# Fitting a minibinder to a Dioscorea protease inhibitor

A protein surface that mixes greasy side chains, charged groups and exposed backbone poses a chemical problem: a binder must cover the nonpolar parts without stranding polar atoms away from water. Here that surface belongs to the subtilisin-chymotrypsin inhibitor WSCI-like protein from Dioscorea, and its partner is a 94-residue minibinder. All structures are computer models, and the effects on binding are predicted from them rather than measured.

Target sequence: MKQFSEGNSPRMSICQACGRERQCAYSERKEWPELLGVDALEAKATIERTNKWVEVILMPCYSLDASATMNCCCNRVFLFVTDLKNGKVCKVPVVG

Starting binder: QSYSGLSPEEKRERLLAEPPEFETYADQYAELIFEEAFKDPGLSVRERIRRGRRLIRKLVNSPLFSNFSPEEKEVARGILVERFRRVVRRRLRQ

Each step makes one or more substitutions in the reference, meaning the best design so far, and is judged against it. At the start, the binder's second helix lies along target strand residues E55, I57 and L58, while a binder loop meets target D83, L84 and K85.

## In and around the contact loop

Q: Step 1 combines K39A in the binder's second helix with S62G in the loop. Neither original residue keeps contact with the target. Should this variant bind worse than the reference?

A: Yes, it is predicted to bind far worse, and the starting design stays. No reliable bound arrangement emerges, so contacts cannot explain the loss. Glycine may loosen the loop, but the two substitutions are not tested separately.

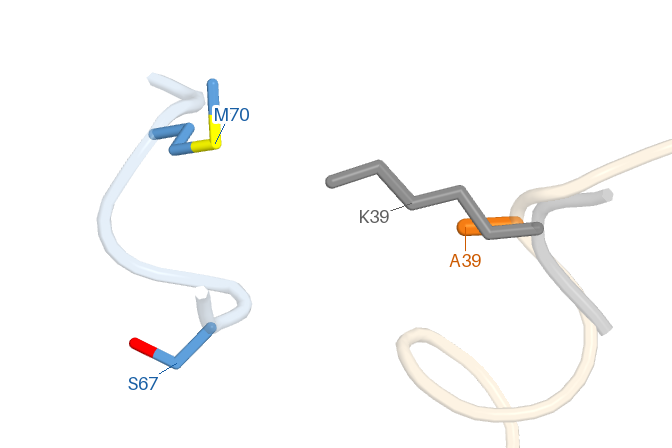
K39A laid onto the earlier pose near target S67 and M70, with the old side chain gray, the new one orange and target residues blue. Throughout, dashed lines are the polar contacts of just the one model drawn; the text follows the consensus of the predictions, so the two can differ.

Q: Step 2 makes L64F. This binder leucine rests against target P60, D83 and L84, and its backbone hydrogen-bonds to that of L84. Is the change bad news for binding?

A: No, the prediction is good news, and this becomes the reference. F64 keeps those contacts and also reaches target M59 and V81, probably because its ring fills the nonpolar patch more fully. The binder shifts, gaining contacts with target I57, M59 and F78 through its second helix while losing those with E55 and M12.

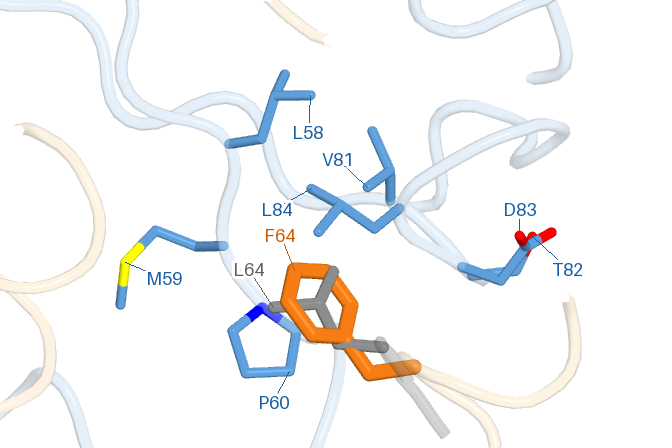
L64F among target M59, P60, V81, D83 and L84.

Q: Step 3, F64S, replaces the ring lying between target M59, P60, V81, D83 and L84 with a small polar group. Is that favourable or unfavourable?

A: Strongly unfavourable in the prediction, so F64 stays. Serine retains the P60 contact and the backbone bond, and adds a hydrogen bond to the backbone of target T82. That apparently falls well short of repaying the lost nonpolar packing.

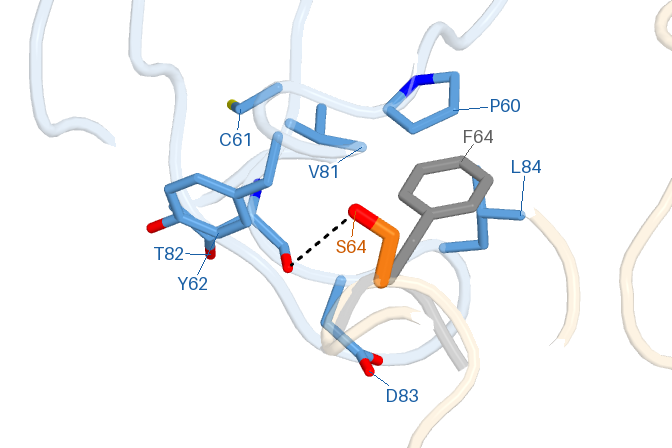
F64S beside target P60, V81, T82 and L84.

Q: Step 4 pairs N67Y with F68W. Binder N67 hydrogen-bonds to target D83 and touches K85, while binder F68 leans on target L84 and K85. Would you expect the pair to destabilise the complex?

A: Yes, the complex is predicted to be greatly destabilised, and both are dropped. The model finds no convincing placement for the binder. Losing the D83 bond or crowding the loop with larger rings could each be responsible.

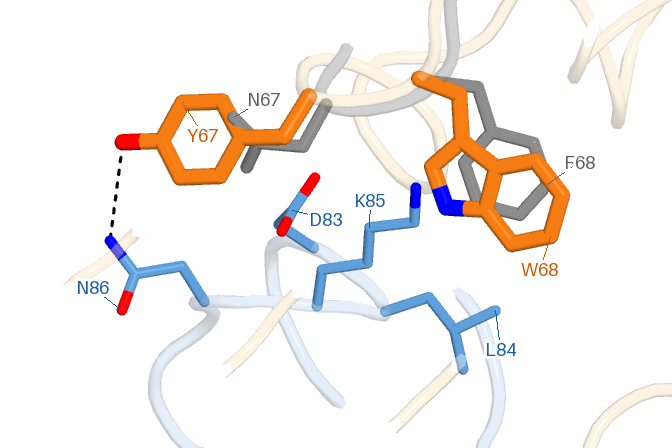
N67Y and F68W next to target D83, L84, K85 and N86.

## The rim of the interface and the outer surface

Q: Step 5 introduces P19F in another binder loop, where proline touches target L84. Does the variant lose affinity?

A: No, it gains predicted affinity, and P19F joins L64F in the reference. The ring meets both L84 and K85 of the target, plausibly covering the leucine and the hydrocarbon stem of the lysine. The pose also moves: binder Q28 regains its hydrogen bond to target E55 and binder F64 reaches target L58, while some helix contacts are exchanged.

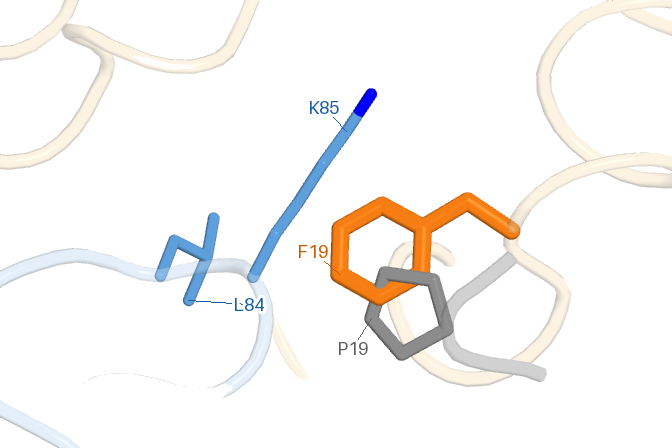
P19F by target L84 and K85, with the old binder laid onto the new pose.

Q: Step 6 makes R90A in the binder's fourth helix, where arginine has no lasting contact with the target. Should it bind worse?

A: No, predicted binding is about the same, and the reference is unchanged. Alanine makes no steady contact either, suggesting that the long charged side chain adds little here.

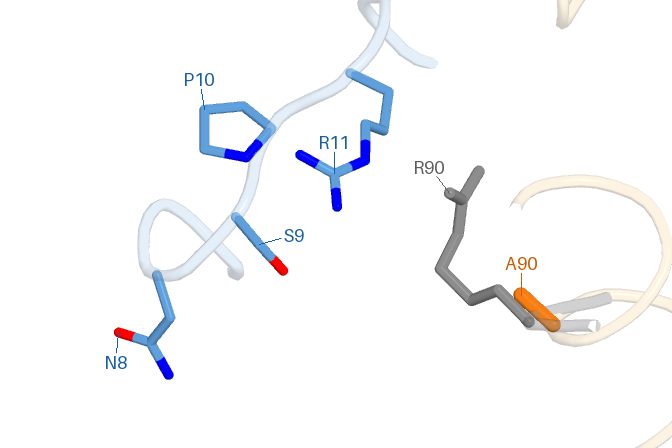
R90A with target N8, S9, P10 and R11.

Q: Step 7, E36Q, removes a charge from a second-helix residue that only grazes target D65 and A68. Is that bad news?

A: No, it is predicted to be neither good nor bad, and is not adopted at this step. Glutamine brushes target D65 and S67. Any repulsion between the original glutamate and D65 is probably weak at so glancing a contact.

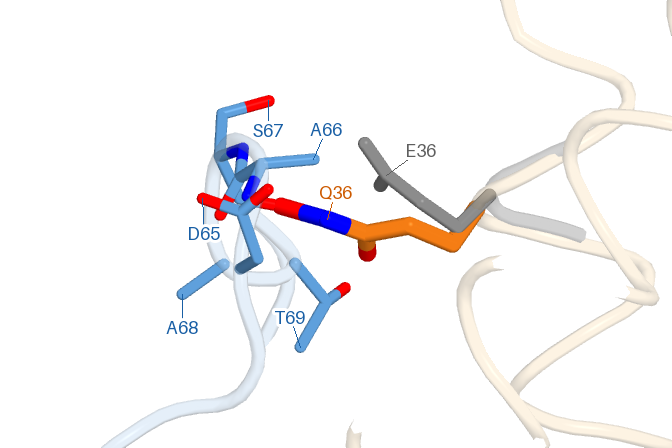
E36Q near target D65, S67 and A68.

Q: Step 8 places R93Q in the binder's tail, where arginine does not engage the target. Is it favourable or unfavourable?

A: Neither; it looks neutral in the model, and the reference stands. Glutamine is equally uninvolved, which likely explains why the lost charge goes unnoticed.

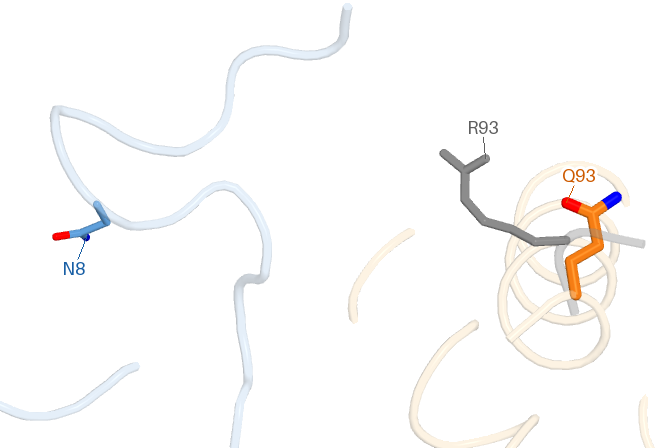
R93Q with target N8.

## The second helix and the binder's far end

Q: Step 9 combines Y25I and R90S. Binder Y25 lies against target L58 and L84, whereas R90 has no regular partner on the target. Would you expect a less stable complex?

A: Yes, the modelled complex is less stable, so neither is kept. I25 still touches the same residues and S90 stays free, but the pose shifts. Binder L32 loses target F78 and binder F64 loses target D83, although binder E21 picks up target L41. Since R90A is neutral, the missing tyrosine ring is the likelier cause, though Y25I is not tested alone.

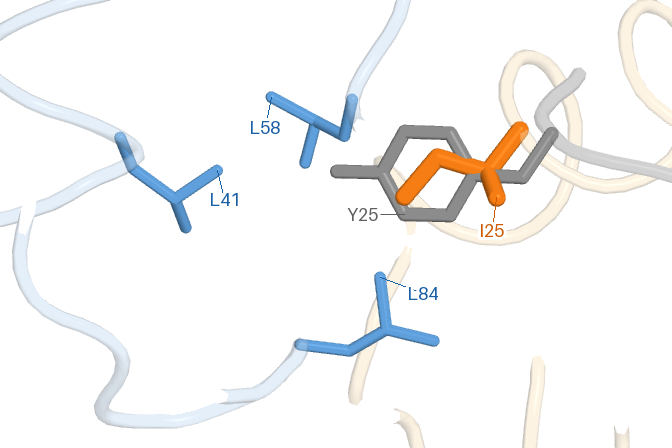
Y25I among target L41, L58 and L84.

Q: Step 10 brings F22Y, at a second-helix ring touching target L84, together with R93K in the unengaged tail. Is affinity lost?

A: No, predicted affinity is preserved, and the reference remains. Y22 still meets L84, and K93 finds no stable partner. Both changes are conservative, and the added hydroxyl seems to be accommodated without benefit.

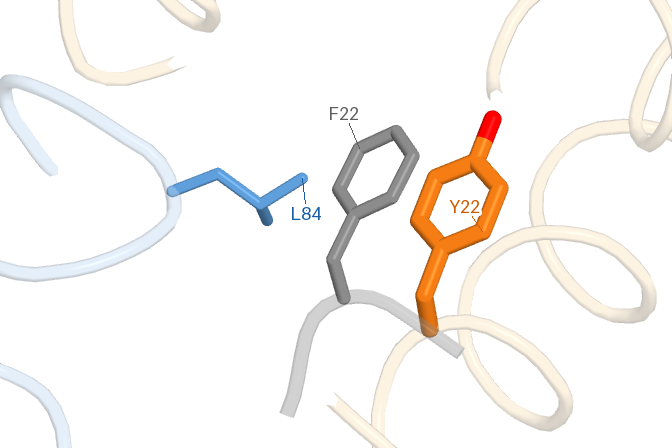
F22Y beside target L84.

Q: Step 11, R90H, puts histidine in place of the fourth-helix arginine that lies outside the interface. Should this variant bind worse?

A: No, it is expected to bind about as well, and R90 stays. Histidine also forms no persistent contact, consistent with a position that matters little to recognition.

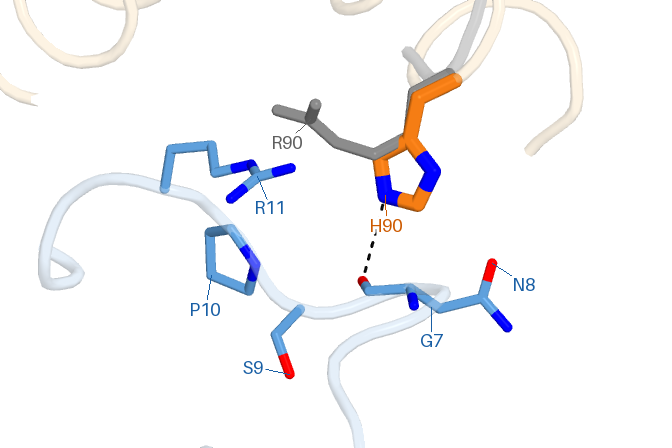
R90H with the target stretch from G7 to R11.

Q: Step 12 joins E31N in the second helix to R93D in the tail. Neither binder residue holds a target contact in the reference. Is this bad news?

A: No, the computed effect is neutral, and neither is carried forward. N31 now touches target M12, while D93 remains unengaged. An extra contact at the edge apparently need not improve a design.

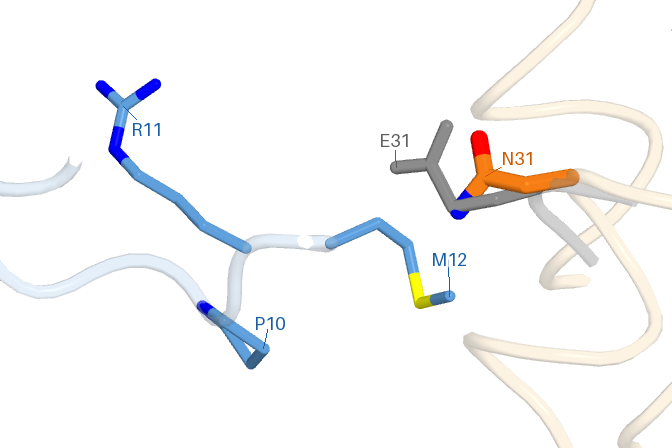
E31N near target P10, R11 and M12.

## The loops around target L84

Q: Step 13, F19E, swaps the binder ring covering target L84 and K85 for an acid. Is that favourable or unfavourable?

A: Unfavourable, according to the prediction, so F19 stays. Glutamate forms a salt bridge with K85 but gives up L84, which both proline and phenylalanine touch. Water competes for exposed charges, so the ion pair is probably worth less than the nonpolar cover it replaces.

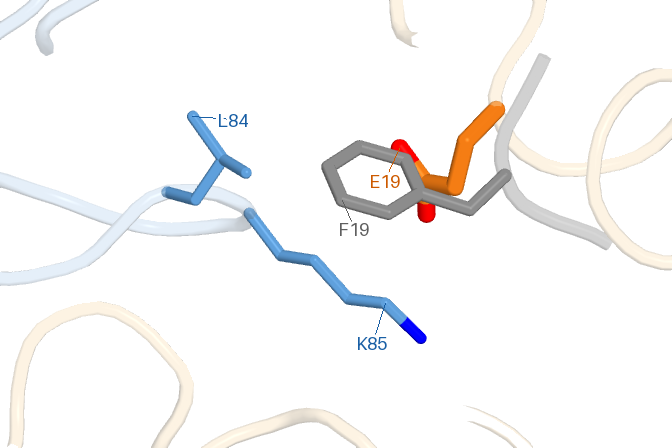
F19E next to target L84 and K85.

Q: Step 14 makes F64Q, where the binder ring now contacts target L58, M59, P60, V81, D83 and L84. Would you expect it to destabilise the complex?

A: Yes, severe destabilisation is predicted, and F64 is retained. There is no trustworthy pose from which to read new contacts. Taken with serine, however, glutamine suggests that this patch poorly tolerates a polar side chain, even a longer one.

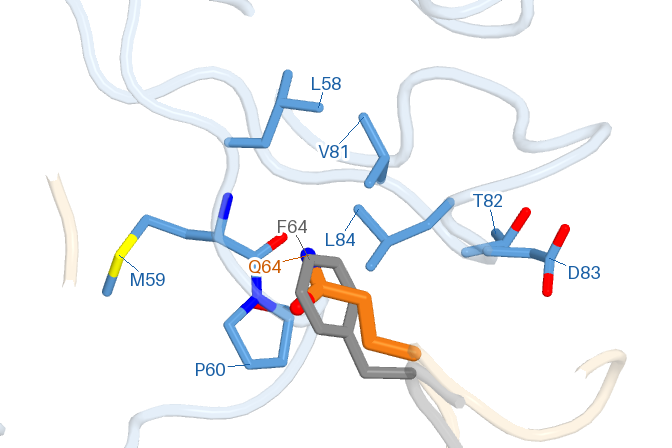
F64Q amid target L58, M59, P60, V81 and L84.

## Along the target's strands

Q: Step 15 combines L32H and E36Q in the second helix. Binder L32 sits against target I57, M59 and F78, while binder E36 skims target D65 and A68. Does the variant lose affinity?

A: No, it gains predicted affinity, and both substitutions enter the reference. H32 keeps target M59 and F78 and trades I57 for M70, while Q36 lightly touches target L64 and D65. As the binder shifts, its Y25 gains target I57 and its Y29 gains packing with target L58 and M59. Binder Q28 loses its bond to target E55, and binder F64 leaves target L58.

Because E36Q alone is neutral in step 7, L32H probably drives the gain, though the two may cooperate. Histidine's flat, partly polar ring may suit methionine and phenylalanine neighbours near the solvent.

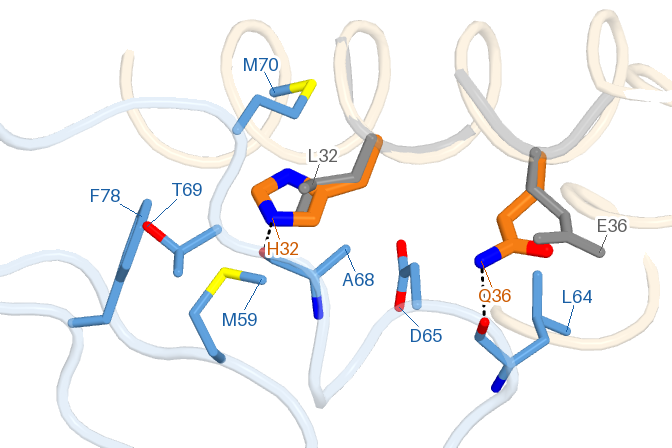
L32H and E36Q near target M59, D65, M70 and F78, with the old binder laid onto the new pose.

Q: Step 16 pairs I33N with F64M. Binder I33 has no steady partner on the target, while F64 nestles among target M59, P60, V81, D83 and L84. Should the variant bind worse?

A: Yes, it is predicted to bind worse, and the reference holds. M64 keeps those contacts and the backbone bond, even adding target L58, while N33 stays off the target. In the shifted pose, binder Y25 replaces Y29 in hydrogen-bonding to the target L58 backbone, and binder Y25 and Q28 lose target I57. Binder L55 and S62 gain target D65 and P60, respectively. Flexible methionine may anchor less firmly than a ring, or asparagine may weaken the helix; this step cannot tell which.

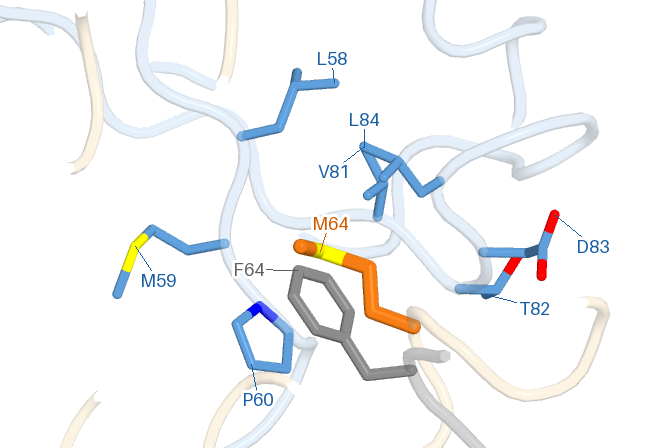
F64M among target L58, M59, P60, V81 and L84.

## The whole interface

The best design comes from step 15 and carries P19F, L32H, E36Q and L64F. It is predicted to bind far better than the starting binder, and its interface is modelled with confidence.

Final binder: QSYSGLSPEEKRERLLAEFPEFETYADQYAEHIFEQAFKDPGLSVRERIRRGRRLIRKLVNSPFFSNFSPEEKEVARGILVERFRRVVRRRLRQ

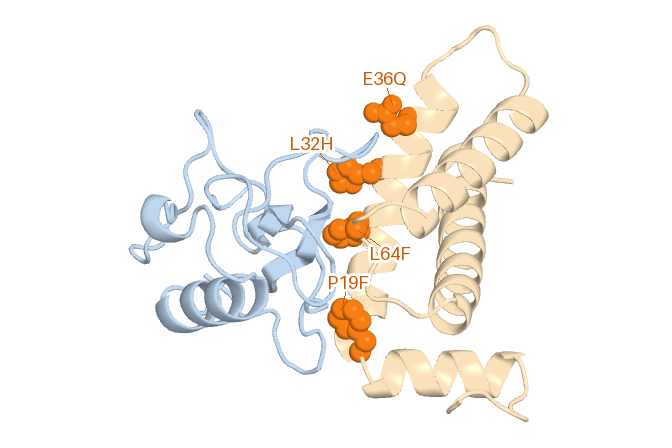
The final complex, with the target pale blue, the binder pale orange and side chains that differ from the start as orange spheres.

The predictions favour an aromatic anchor at binder position 64, where phenylalanine covers target M59, P60 and V81 while its backbone bonds to L84. They also favour rings around target L84, supplied by binder F19, F22, Y25, F65 and F68. Along the strands, binder Y29 hydrogen-bonds to the target L58 backbone, and histidine at binder position 32 appears to suit target M59, M70 and F78. Polar partners complete the modelled interface: binder S66 and N67 hydrogen-bond to target D83, and binder E72 forms a salt bridge with target K85, though none is tested alone.

The predictions argue against serine or glutamine at binder position 64 and an acid at 19, even where a new polar bond appears. The pairs K39A with S62G, N67Y with F68W, Y25I with R90S, and I33N with F64M are also best avoided, while binder positions 90 and 93 seem to offer little. Above all, the models favour keeping this target's nonpolar patches covered with well-fitted rings.